Designing a minibinder against a pentapeptide repeat protein

The site on this pentapeptide repeat-containing protein from Pseudomonadota poses a mixed chemical problem. Nonpolar side chains lie beside charges of both signs, spread over helices and loops, so a binder has to cover greasy surface without stranding the polar groups around it. All structures and binding changes described here come from computation, and none has been observed in an experiment.

The target sequence: MMRVHIFLTCLYVSSLTLLSSGQTAAHQWDTPVPHLAERMQLVKTGNCPNCTLSDADLSYKELAGTTLTGADLRQANFMRTGLKNAILIGADVRSANFTWADLHGTDFTDANLYGASLSGSRNLSQAIFCRTVMPDGTVSNLHC

The starting binder, 68 residues long: MFLRFLRFTPRNARRFIRRAERRLRRLARRRGGFNPSVRQARRLFRRQIRGIRSRDDMQLYAAIIDSA

Predicted structure:
Amino acid sequence: MMRVHIFLTCLYVSSLTLLSSGQTAAHQWDTPVPHLAERMQLVKTGNCPNCTLSDADLSYKELAGTTLTGADLRQANFMRTGLKNAILIGADVRSANFTWADLHGTDFTDANLYGASLSGSRNLSQAIFCRTVMPDGTVSNLHC
Amino acid sequence: MFLRFLRFTPRNARRFIRRAERRLRRLARRRGGFNPSVRQARRLFRRQIRGIRSRDDMQLYAAIIDSA
């Protein structure tokens, strides 16, 4: 049984009997990073269209100018994240957390923000809302 | 760079950052200093350094560095 743990590994594999730590602590070491490949793509290229990033912790990140067109970002955490001029056209951001995020020029055209938090977000008046489902479920066409 | 198991603490995050910076400097020097993927990785790492807040973040950047 080959275990490739070079990049920090999933916990599931070692419940099988191993005496790695003599206890269940080994399970913590094997848990994979959710959506690792897509998170790498986002950070390395700035372009992650149609990516699956639901539940991703993207807080405290610098994502200015990134493209997340059509991405699944349900329940993603963007707390304190820089999203200046990021493109979230058609993204599903339901229940996502944008608390204290910088939204200057962020393009939410066709995005779904139902249940999302915009509390304390910065530069909210500079974001783009066109055919956008707002956190309360209403549709905004403010910028179209 | 092999960072298997770091339980997240502020101390471990600082240790991870120092090791990552050392690794990237070594990689940059080994190719006469003109490796574009390593240079990009260094720039991305510095841009995101204050945002390393979890074990998942440390794993992400370890993977990025290893792919450079």

At the start, the binder's third helix lays Leu60, Tyr61, Ala63 and Ile64 against a target patch made up of Leu36, Arg39, Met40, Val43 and Lys44. Binder Asp57 forms salt bridges with target Arg39 and Lys61, while the second helix and the following loop run past target Val43, Lys44 and Tyr60 to Glu62. Each mutant is built on the best design so far, called the baseline, and compared with it.

L3Q, L44F and R47Y together: a far worse binder, by prediction. In the baseline, binder Leu44 rests on target Val43 and Lys44, Arg47 lies against target Glu62, and Leu3 has no lasting contact. The mutant cannot be placed reliably. Aromatic rings may crowd the second helix's contact face, but the three edits cannot be judged separately.

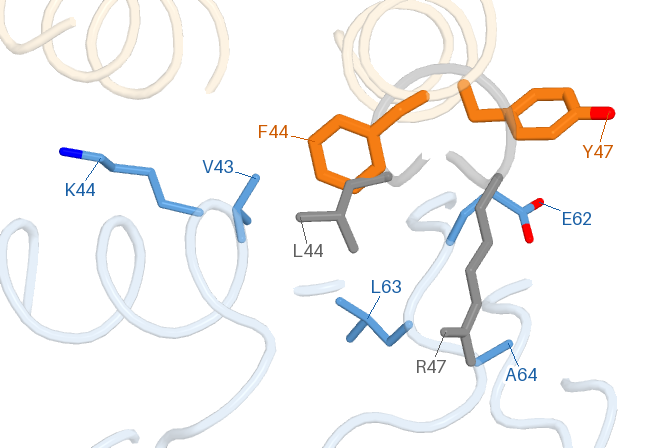
L44F and R47Y near target Val43, Lys44 and Glu62, with old side chains in gray, new ones in orange and target residues in blue. Dashes in these pictures mark polar contacts in a single prediction; the discussion ignores those that don't recur across predictions.

The L60F mutant is predicted to associate with the target far less readily than the baseline. Leu60, on the binder's third helix, nestles among target Leu36, Arg39 and Met40, and with phenylalanine no dependable pose emerges. Both side chains are nonpolar, which suggests a problem of shape: a broad, rigid ring may not fit where a branched chain does.

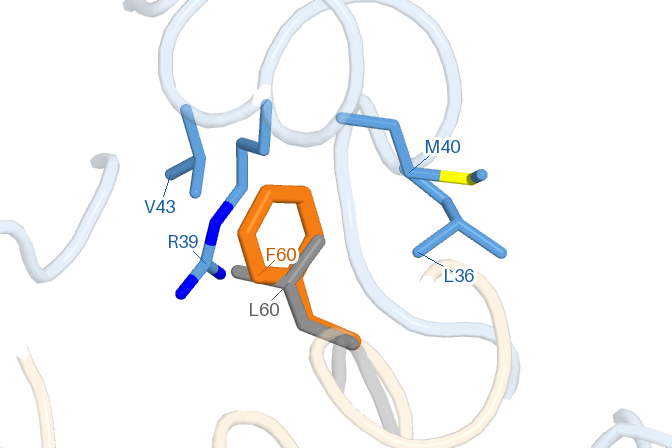
L60F laid onto the baseline pose, beside target Leu36, Arg39, Met40 and Val43.

Bearing the R55E edit, the binder is expected to hold the target less strongly. Arg55, in the third helix, hydrogen-bonds to the backbone of target Thr31, whereas the mutant's placement is uncertain. Glutamate is shorter and cannot donate a hydrogen bond to a backbone carbonyl, which may explain the loss.

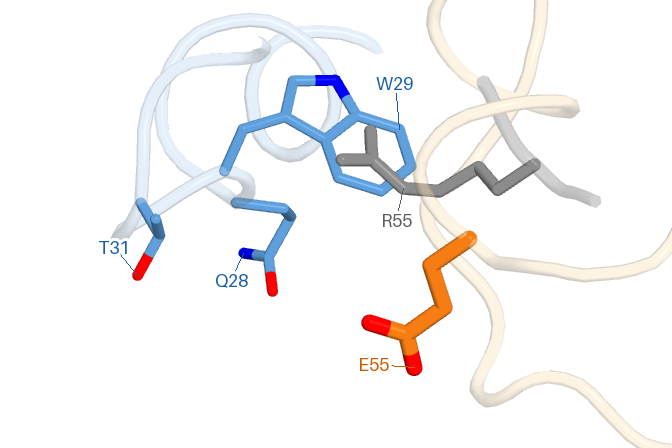
R55E with target Gln28, Trp29 and Thr31.

The L6R, R47K mutant looks neither better nor worse than the baseline in the model. The pose shifts, but binder Lys47 lies against target Glu62 as arginine did, preserving a positive charge near that acid. Loop position 6 makes no persistent contact with either side chain. Neither edit is kept.

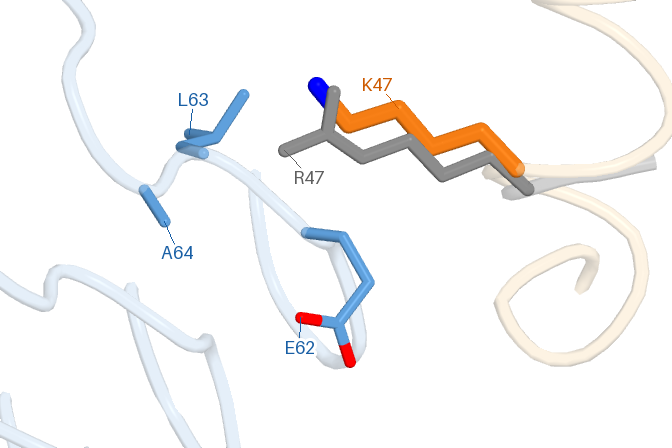
R47K with target Glu62, Leu63 and Ala64.

R53E: a much poorer predicted binder. Arg53, in the loop before the binder's third helix, leans on target Tyr60, and the glutamate mutant finds no convincing pose. Arginine's flat, positive end suits the face of an aromatic ring, so a carboxylate is probably a poor replacement.

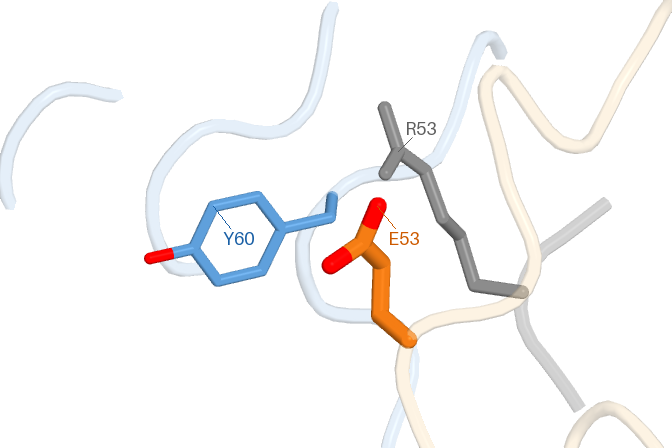
R53E beside target Tyr60.

With L44R, the modelled association is less favorable than the baseline's. Leucine's contacts with target Val43 and Lys44 give way to an unresolved pose. A long, positive side chain is plausibly unwelcome beside a valine and a lysine.

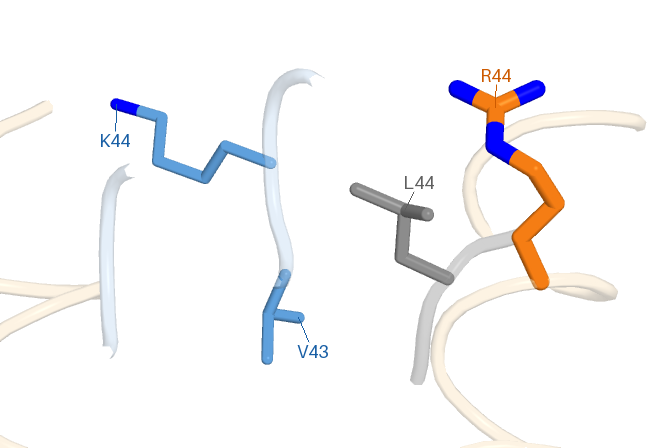
L44R laid onto the baseline pose, near target Val43 and Lys44.

Carrying F2L and Q59N, the binder is predicted to bind less strongly. Its Gln59, in the third helix, touches target Val33, while Phe2 has no stable partner. The mutant has no trustworthy placement. Asparagine may be too short to reach the valine, though F2L could also contribute.

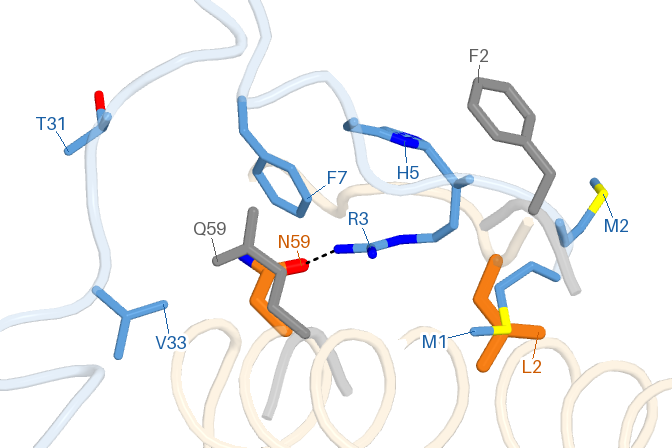
Q59N and F2L, with target Met1, Met2, Arg3, His5, Phe7, Thr31 and Val33.

The L3P, L44A, R47K mutant looks like a better binder in the prediction. Binder Ala44 keeps contact with target Lys44 but not Val43, Lys47 stays against Glu62, and position 3 remains uninvolved. The pose moves, bringing binder Ala63 onto target Leu36 and breaking Gln40's hydrogen bond to the target Lys44 backbone. A smaller residue at 44 may let the helices settle differently, but no mutant isolates that effect. All three edits enter the baseline.

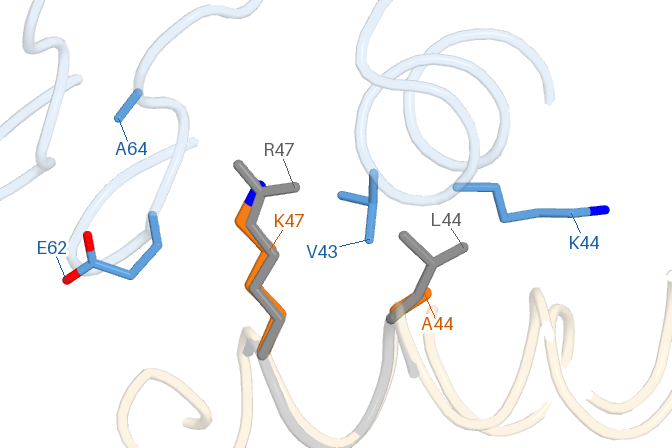
L44A and R47K, with the old binder laid onto the new pose, near target Val43, Lys44, Glu62 and Ala64.

F5Q with Y61I: weaker computed binding. Binder Phe5 has no regular contact in this baseline, and Gln5 adds a hydrogen bond to the target Trp29 backbone. Ile61 gives up tyrosine's light touch on target Val43. Binder Gln40 and Ser67 gain hydrogen bonds to target Lys44, but Gln48 trades its hold on Glu62 for contact with Val43, and Ile64 leaves Met40. Those losses may outweigh the new bonds.

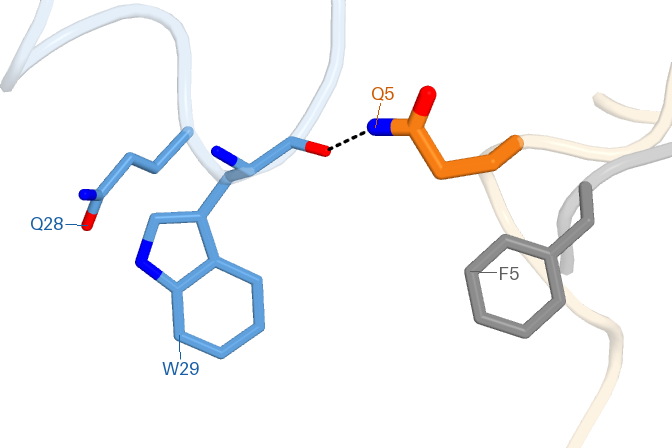
F5Q, with the old binder laid onto the new pose, near target Gln28 and Trp29.

The A44D mutant is expected to associate far less readily than the baseline. Alanine sits against target Lys44, yet aspartate yields no credible pose despite its complementary charge. Since arginine also fares badly here, the likely reading is that this spot beside target Val43 is too enclosed for a charge of either sign.

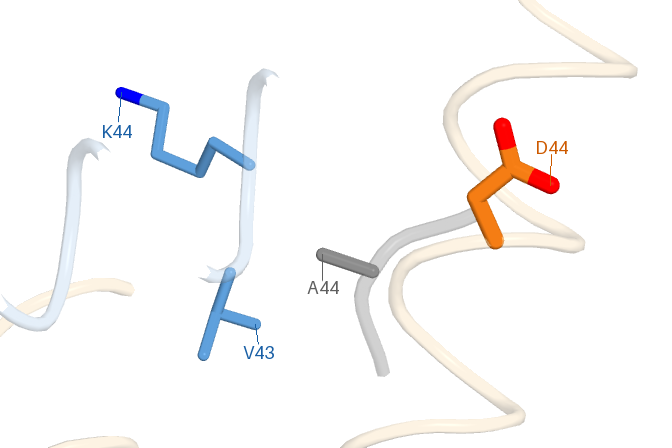
A44D laid onto the baseline pose, beside target Val43 and Lys44.

With the R55T edit, the binder grips the target less strongly in the model. Arg55 only grazes target Gln28 and Trp29 in the current baseline, but the threonine mutant has no settled pose. That light contact hardly explains the result, although both replacements tried here lack arginine's reach and positive charge.

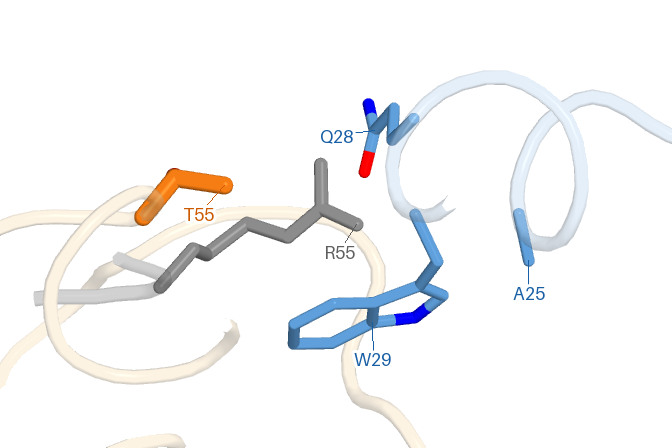
R55T with target Ala25, Gln28 and Trp29.

The F2M, E21D, Y61L mutant looks far worse than the baseline in predicted binding, and its position on the target is unclear. Binder Phe2 and first-helix Glu21 have no consistent contacts to lose, and Tyr61 just brushes target Val43. Both mutants that replace Tyr61 do worse, but each carries other edits, so the cause stays open.

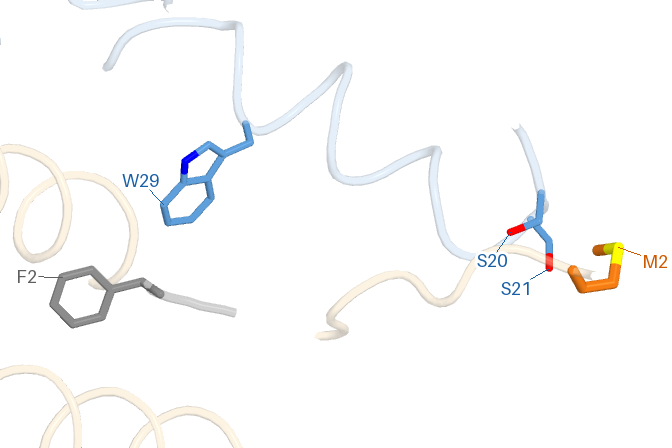
F2M laid onto the baseline pose, with target Ser20, Ser21 and Trp29.

M1Q: a far better binder, as computed. Neither methionine nor glutamine at the binder's first position holds on to the target. Elsewhere, binder Gln40 regains its hydrogen bond to the target Lys44 backbone, and Ser67 bonds to the same lysine. These bonds may help, but they also appear in the weaker F5Q, Y61I mutant, and the contacts do not show how this edit acts. M1Q joins the baseline.

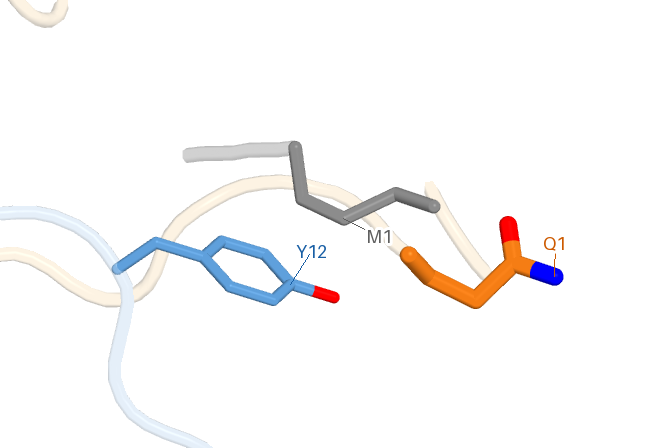
M1Q, with the old binder laid onto the new pose, and target Tyr12.

The R31L mutant is predicted to associate much less readily than the baseline. Arg31, in the binder's first helix, has no enduring target contact, yet the leucine mutant cannot be docked with confidence. The interface offers no explanation, and an effect on the binder's own fold or charge is only a possibility.

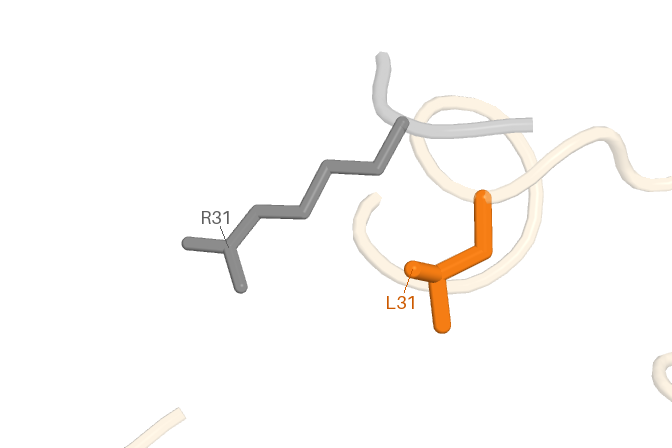
R31L laid onto the baseline pose, with no target residue close enough to be drawn.

Bearing A68V, the binder is expected to bind more strongly. Its last residue makes no steady contact before or after. Binder Leu60 now also reaches target Val43, while Ser67 loses its hydrogen bond to Lys44. Fuller nonpolar packing may be worth more than that bond, though the edit's influence would be indirect. A68V is carried forward.

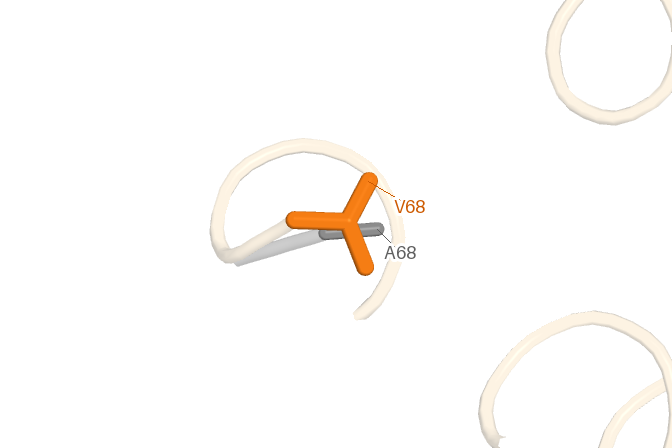
A68V, with the old binder laid onto the new pose and no target residue close enough to be drawn.

The D57E mutant looks like a far worse binder in the model. Binder Asp57 bridges target Arg39 and Lys61, and glutamate leaves the pose undetermined. The charge is unchanged, so geometry is the probable cause: an extra methylene may push the carboxylate past the point where it can serve both partners.

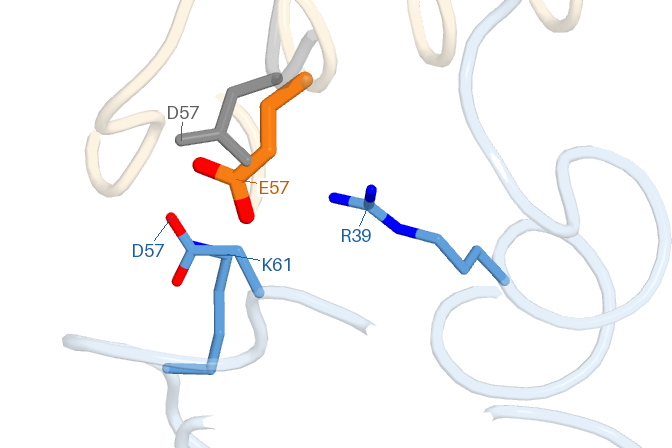
Binder D57E laid onto the baseline pose, with the target's Arg39, Lys61 and its own Asp57.

L6R with F8Y: a better predicted binder. Where binder Leu6 had no lasting contact, Arg6 lies on target Trp29 and forms a salt bridge with Asp30, a natural match for an aromatic ring beside an acid. Position 8 stays uninvolved. Arg6 is the likelier contributor, but it is not tested alone, and it made no such contacts in the earlier L6R, R47K mutant. Both edits are kept.

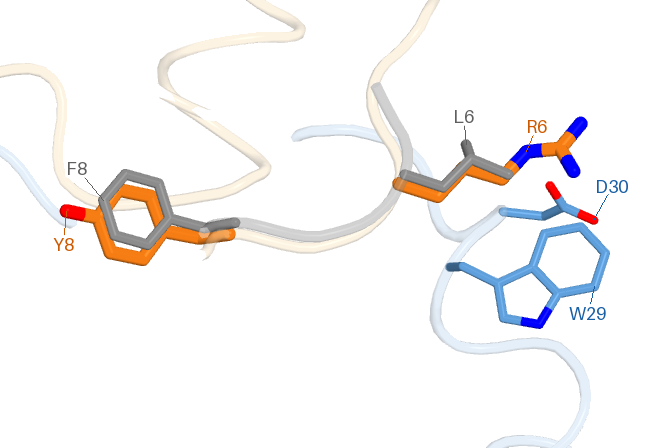
L6R and F8Y with target Trp29 and Asp30.

This mutant is the best design overall, carrying M1Q, L3P, L6R, F8Y, L44A, R47K and A68V. It has a confidently modelled interface and is predicted to bind far better than the start.

The final sequence: QFPRFRRYTPRNARRFIRRAERRLRRLARRRGGFNPSVRQARRAFRKQIRGIRSRDDMQLYAAIIDSV

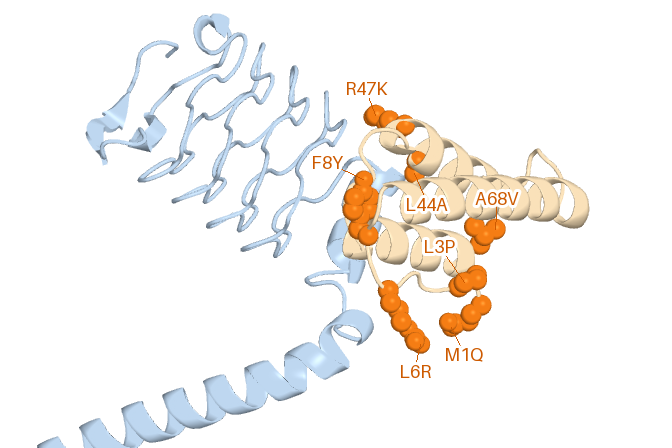
The whole final complex, with the target in pale blue, the binder in pale orange and side chains that differ from the start as orange spheres.

For this target, the predictions favor a closely fitted nonpolar center with carefully placed charges around it. Binder Leu60 covers target Leu36, Arg39, Met40 and Val43, supported by Tyr61, Ala63 and Ile64. Position 57 needs aspartate's short reach between target Arg39 and Lys61. Arginine is favored at 53, against target Tyr60, and at 55, where it finally hydrogen-bonds to Gln28 and Thr31. In this last design it also suits position 6, beside Trp29 and Asp30. Along the second helix and its loop, the favored arrangement has Gln40, Gln48 and Gly51 bonding to the target backbone, a small uncharged residue at 44, and a positive one at 47 near target Glu62.

The predictions argue against phenylalanine at binder position 60, glutamate at 53, 55 or 57, threonine at 55, and either charge at 44. Residues without target contacts also call for care, since single edits at 1, 31 and 68 all move the predicted binding for reasons the interface does not fully explain.